The target was the SseB protein N-terminal domain-containing protein from Saccharopolyspora.

Target sequence: MPEEPELVVVAERARRSEAGSRAVFKALARSYLYARTSEDAPLLHVADLGERGRWASVFSTRERLAATIGECDAIGMPGMDFLEFVPTGVGLVLDPRDPHALPCRRTCSTRRPQPSA

Starting binder: NYLEEKRKKNKKKLKEKIQTIFVVILAMIKSGFFSDEELQDMLNAFVKTIADFVKEYGPPLSDVKEIADELAEDEEGKKLAEDFFKEVKKKLN

Modelled complex:
Amino acid sequence: MPEEPELVVVAERARRSEAGSRAVFKALARSYLYARTSEDAPLLHVADLGERGRWASVFSTRERLAATIGECDAIGMPGMDFLEFVPTGVGLVLDPRDPHALPCRRTCSTRRPQPSA
Amino acid sequence: NYLEEKRKKNKKKLKEKIQTIFVVILAMIKSGFFSDEELQDMLNAFVKTIADFVKEYGPPLSDVKEIADELAEDEEGKKLAEDFFKEVKKKLN
Repeated sequence: MPEEPELVVVAERARRSEAGSRAVFKALARSYLYARTSEDAPLLHVADLGERGRWASVFSTRERLAATIGECDAIGMPGMDFLEFVPTGVGLVLDPRDPHALPCRRTCSTRRPQPSA
Repeated sequence: NYLEEKRKKNKKKLKEKIQTIFVVILAMIKSGFFSDEELQDMLNAFVKTIADFVKEYGPPLSDVKEIADELAEDEEGKKLAEDFFKEVKKKLN
């Protein structure tokens, strides 16, 4: 197995239109993920962008989370569990301050495929 | 006292809300996946969210400036804000 995490590799491919949403979410599910939570309860911090939807940041490592936000309350869990934890309809932004940063949202069956390179 | 404690809590909530939105929008801009119109929609939603928060919970204008100054105390927060406004200025200039 390469030392580079599968999730980072898949995200880089997705940014180049060489991997689709399905591959990204499979990699997310196989990974251990970190996210900022509120101090009062284990709730995700969500950016409400109106018509552009609701989004939450997710991090491949605790170090990336800390580098992005600083010291804060955070939770880590297996990606399979994290994806169940995320409220329905909330999109994800993976590692938002990294070169492989990737907005991702589960697509409906009626959505057109992402463009390929 | 109660009023001071509530003001501190509201300021923390505003900082967290700003950070949450900035991180997401910055990533959206840099991704190249979104049109200028889509990015403008996101920025409009940010402005509305902050305006609604200030209207509902916010202090007077002088207190808003104080909150902005405190957001800049955090090295990560300061860098995030600088990068955000730099990229927004470039994209929507």

All structures and binding outcomes here were predicted by a model rather than measured.

Given leucine in place of the binder's Val24 and tryptophan in place of Met28, the model expected greatly diminished binding. Val24 had rested against the target's Ala47, Trp55 and Val93, and leucine lost Ala47. Trp28 traded the target's Pro103 for Leu49 and Val93, so the enlarged residues may have crowded the same hydrophobic patch. The starting design remained the current lead.

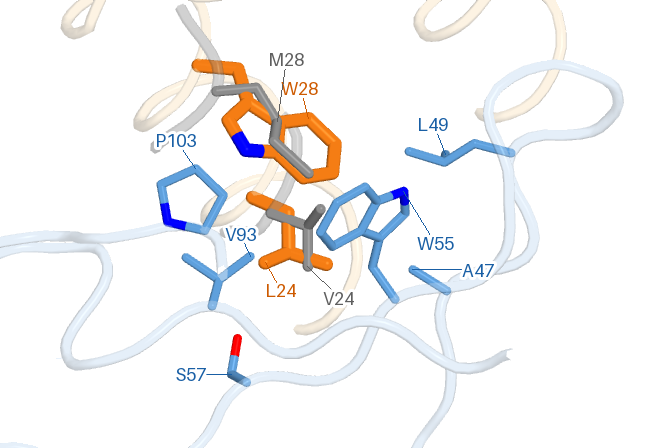
Leu24 and Trp28 near target Ala47, Trp55 and Val93, with old side chains gray, new ones orange and target residues blue. Throughout, dashed lines are the polar contacts of just the one model drawn; only those that persist from model to model count as bonds in the text.

Once the binder had tryptophan in place of Val24 and tyrosine in place of Lys30, the predicted interaction was severely undermined. The model could not place this variant reliably. Lys30 had only grazed the target's Arg15, so excess bulk at 24 seemed the likelier cause.

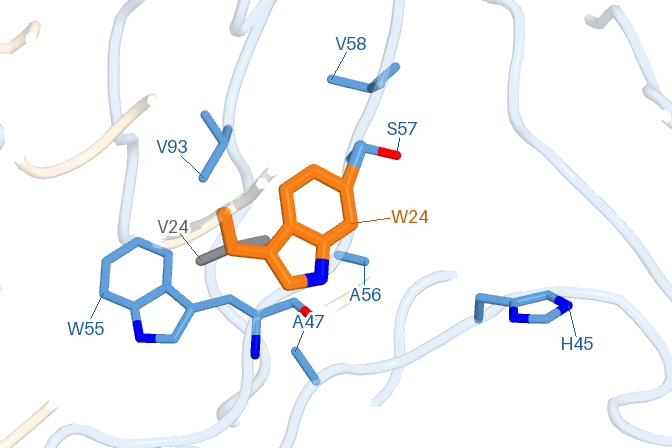
Tryptophan at binder position 24, with target Ala47, Trp55 and Val93.

For the variant with tyrosine in place of Val24 and isoleucine in place of Leu80, computed binding strength shrank sharply. Again no dependable pose emerged. Leu80, in the fourth helix, had touched the target's Arg97 and could have mattered, but every enlargement at 24 had now accompanied a large loss.

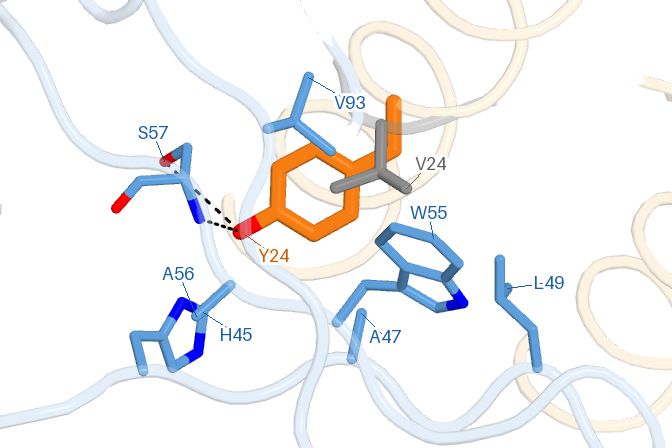
Tyrosine at binder position 24, with target Ala47, Trp55 and Val93.

Leucine in place of Phe34 and valine in place of Met42 likely made the binder neither tighter nor looser, and the lead stood. Loop residue 34 lost its hold on the target's Pro103, while Val42, in the second helix, still met target Leu49 and Arg52. A smaller hydrophobic residue apparently sufficed there.

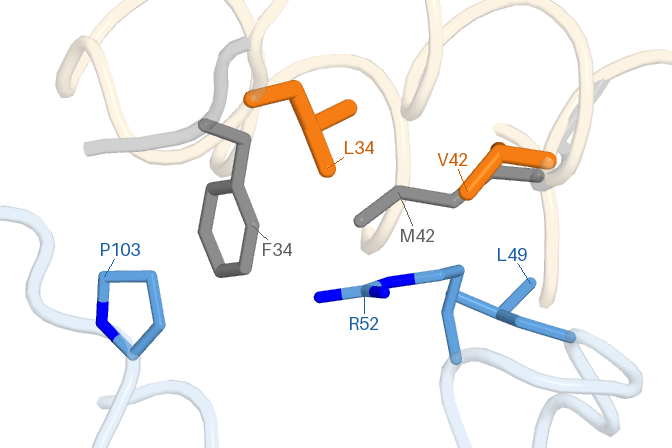
Leu34 and Val42 with target Leu49, Arg52 and Pro103.

Predicted affinity with tyrosine in place of both Ala27 and Asp41 turned out much lower. Ala27 had sat against the target's Pro96. Tyrosine also reached Val93, Ala101 and Pro103, but the binder shifted, perhaps to accommodate the ring. Tyr41 gave up the salt bridge to target Arg52 and lay against Gly50 and Glu51.

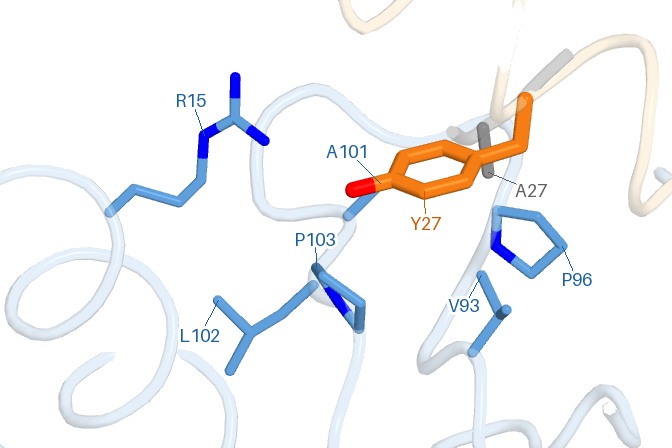
Tyrosine at binder position 27, with target Val93, Pro96, Ala101 and Pro103.

Given valine in place of Met28 and phenylalanine in place of Asp41, the model expected improved binding, and this became the current lead. Val28 kept the target's Pro103 and left Trp55, which the binder's Phe34 now reached. Phe41 lay against target Arg52, sacrificing a salt bridge but removing a negative charge near Glu51. Binder Leu71 and Glu73 also gained a backbone hydrogen bond and a salt bridge, respectively, to target Arg97. Either substitution could have driven the gain.

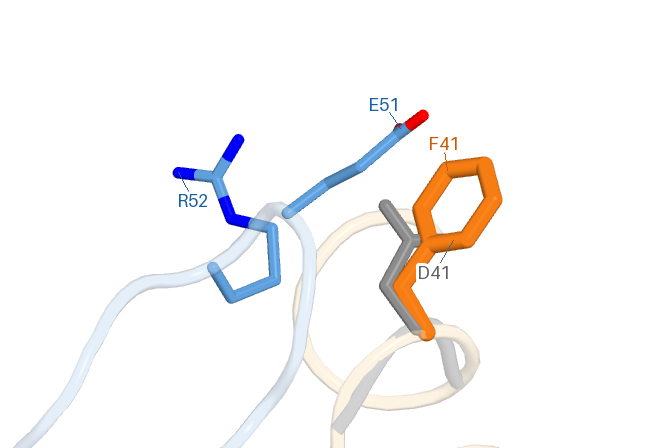
Phenylalanine at binder position 41, with target Glu51 and Arg52.

Once glutamine stood in place of Lys30 and tryptophan in place of Phe41, the predicted interaction was roughly preserved, leaving the lead unchanged. Residue 30 kept its hydrogen bond to the target's Arg15, which ran through the backbone and so presumably did not need lysine. The larger ring at 41 simply lay against target Arg52 as before.

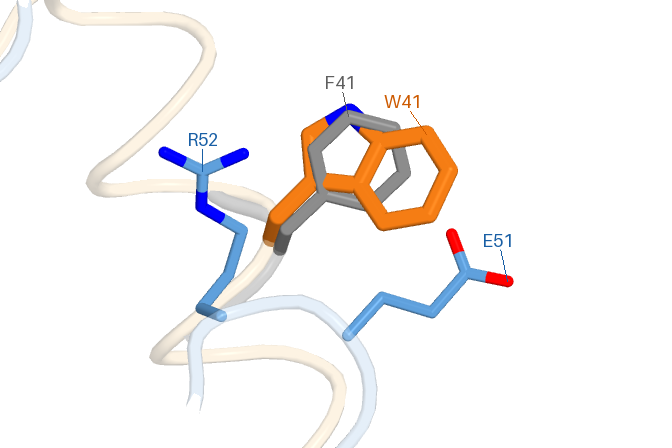
Tryptophan at binder position 41, with target Glu51 and Arg52.

For the variant with valine in place of Thr20 and tyrosine in place of Phe33, modelled binding strength fell steeply. Val20 retained the target's His45 and Ala47 but lost Val46, while Tyr33 kept target Leu102 and Pro103. Removing one hydroxyl or adding the other might have been costly, but the contacts hardly explained so large a drop.

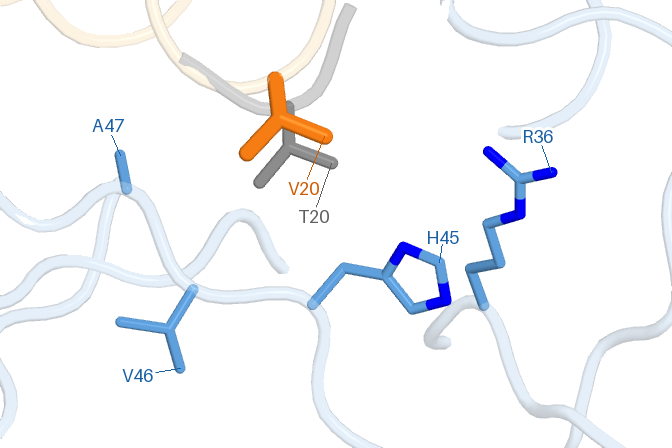
Valine at binder position 20, with target His45, Val46 and Ala47.

Glutamate in place of Met42 and lysine in place of Leu71 likely made a far looser binder, with no trustworthy pose. Met42 had covered the target's Leu49, where valine was tolerated but a charge would plausibly be unwelcome. Leu71 had bonded to target Arg97 through its backbone, and lysine could have introduced repulsion there.

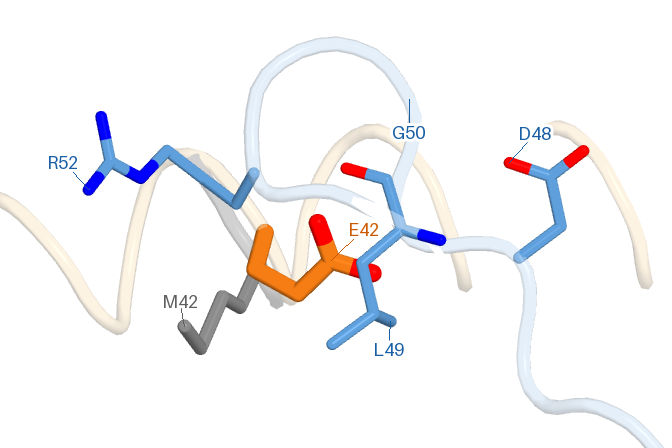
Glutamate at binder position 42, overlaid on the earlier design's pose, with target Leu49 and Arg52.

Computed affinity with threonine in place of Ser31 and methionine in place of Phe33 came out essentially unchanged, so neither was kept. Thr31 added the target's Arg15 to its Pro103 contact, while Met33 held Pro103 but lost Leu102. The changes may have offset each other, or both been minor.

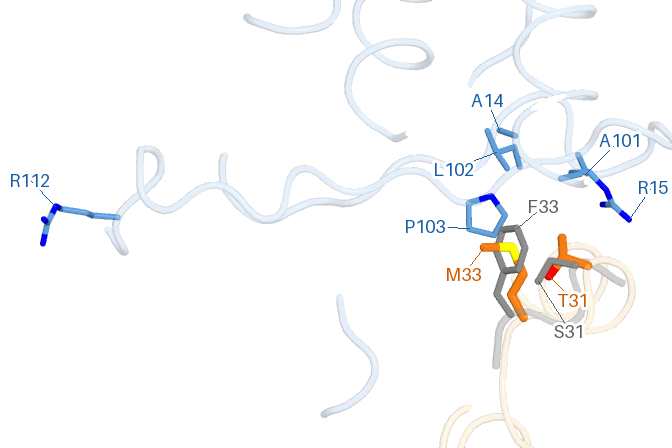
Thr31 and Met33 with target Arg15, Leu102 and Pro103.

Given phenylalanine in place of Ile25 and lysine in place of Glu38, the model expected much weaker binding and could not settle on a pose. Glu38 had formed a salt bridge with the target's Arg52, which lysine would tend to repel. A ring at 25 might also have fitted poorly where isoleucine had met target Leu49.

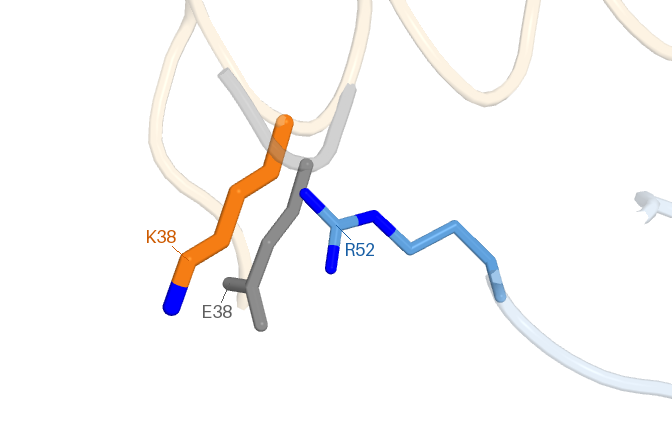
Lysine at binder position 38, with target Arg52.

Once isoleucine stood in place of Val23 and aspartate in place of Phe41, the predicted interaction was strengthened, giving a new current lead. Ile23 touched the same target residues, Thr68 and Pro96, and its extra carbon may have filled the space better. Asp41 restored the salt bridge to target Arg52, despite the nearby Glu51. The round did not separate these effects.

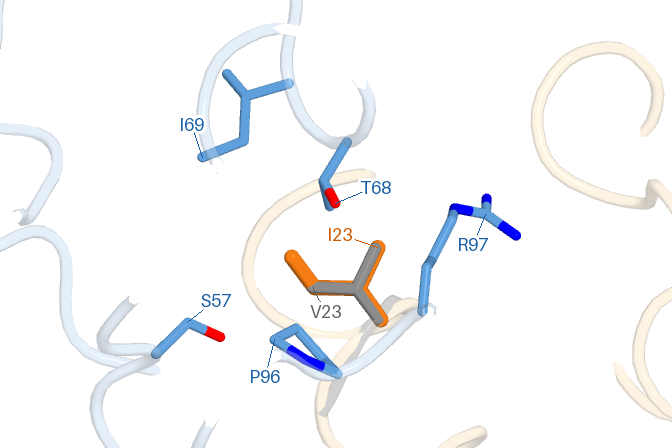
Isoleucine at binder position 23, with target Thr68 and Pro96.

For the variant with glutamate in place of Ser31 and serine in place of Ala45, expected binding strength shrank. Glu31 left the target's Pro103 for a salt bridge with Arg15, and Ser45 added a hydrogen bond to the backbone of target Leu49. However, the binder's Glu16 lost its salt bridge to target Arg36, and Lys30 its bond to Arg15. The new polar contacts apparently did not repay those losses.

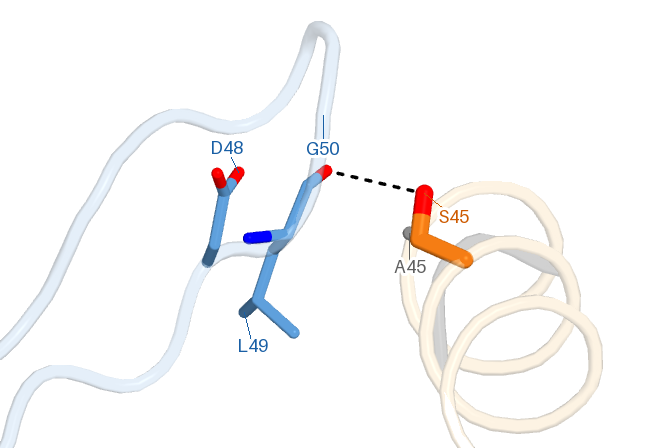
Serine at binder position 45, with target Asp48, Leu49 and Gly50.

Methionine in place of both Ala27 and Phe33 likely loosened binding. Met27 spread from the target's Pro96 to Val93 and Pro103, while binder Val28 lost Pro103 and Met33 again lost target Leu102. Since Met33 had appeared in a neutral round, bulk at 27 was the stronger suspect, though the background differed.

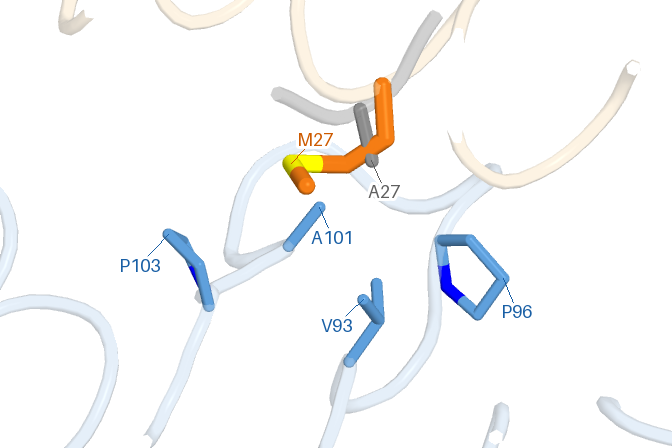
Methionine at binder position 27, with target Val93, Pro96 and Pro103.

Modelled affinity with threonine in place of Ile21 and methionine in place of Ile23 turned out far lower. Thr21 only brushed the target's Ala47, which isoleucine had covered. Met23 extended to target Ile69, and the binder's Gln19 lost its hydrogen bond to that residue's backbone. Lost hydrophobic packing and an overlong side chain were both plausible causes.

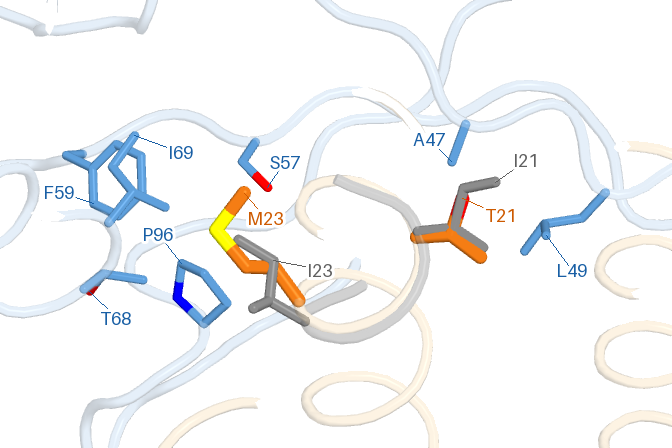
Thr21 and Met23 with target Ala47, Thr68, Ile69 and Pro96.

Given arginine in place of Glu16 and proline in place of Val28, the model expected diminished binding. Arg16 still touched the target's His45 but forfeited the salt bridge to Arg36. Pro28 scarcely reached target Pro103 and may have distorted the first helix, since proline cannot donate a backbone hydrogen bond.

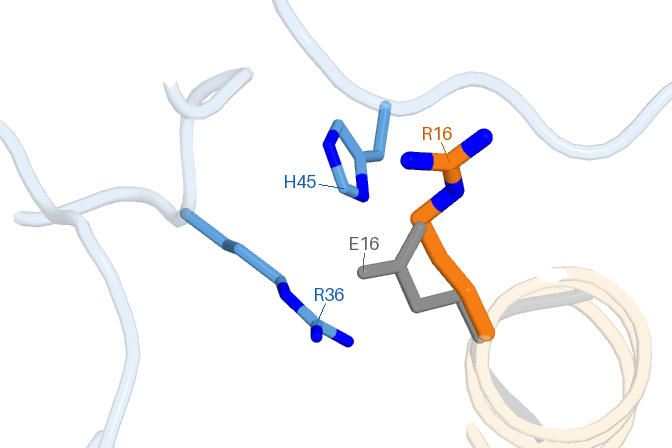
Arginine at binder position 16, with target Arg36 and His45.

Once proline stood in place of Phe34 and aspartate in place of Glu38, the predicted interaction was weakened. Asp38 kept the salt bridge to the target's Arg52, but Pro34 lost target Trp55 and Pro103. Leucine at 34 had earlier lost contact without an evident penalty, so proline's constraint on the loop may have mattered.

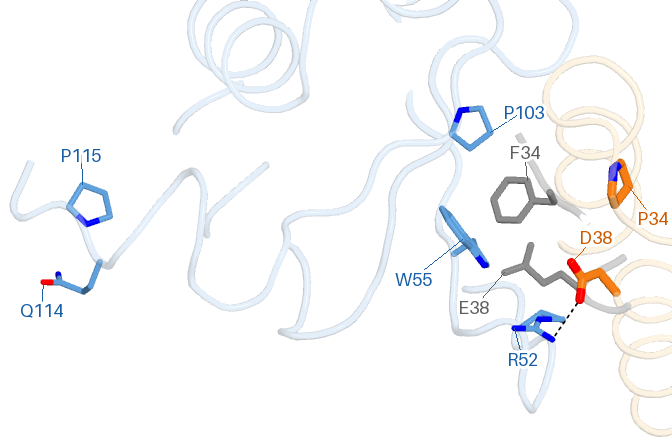
Pro34 and Asp38 with target Arg52, Trp55 and Pro103.

The best design came from round twelve. It differed from the start only by isoleucine in place of Val23 and valine in place of Met28, and was predicted to bind far better, with a confidently modelled interface.

Final binder: NYLEEKRKKNKKKLKEKIQTIFIVILAVIKSGFFSDEELQDMLNAFVKTIADFVKEYGPPLSDVKEIADELAEDEEGKKLAEDFFKEVKKKLN

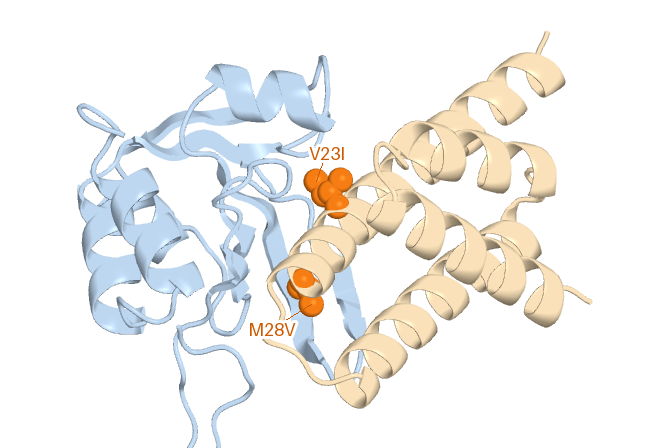
The final complex, with the target pale blue, the binder pale orange and side chains that differ from the start as orange spheres.

Overall, the predictions favored compact hydrophobic residues along the binder's first helix: isoleucine at 21 and valine at 24 over the target's Ala47, Trp55 and Val93 patch, isoleucine at 23 and alanine at 27 against Pro96, isoleucine at 25 on Leu49, and valine at 28 on Pro103. Thr20 beside target His45, the loop phenylalanines at 33 and 34 near Pro103, and a nonpolar residue at 42 completed that surface.

Around it, the favored design paired acidic binder residues with target arginines: 16 with Arg36, 38 and 41 with Arg52, and 73 with Arg97, although 41 also accepted aromatics. Since substitutions came in pairs, the warnings are inferences, but the predictions argued against extra bulk at 24 or 27, tryptophan at 28, charge reversal at 16 or 38, glutamate at 42, and proline at 28 or 34.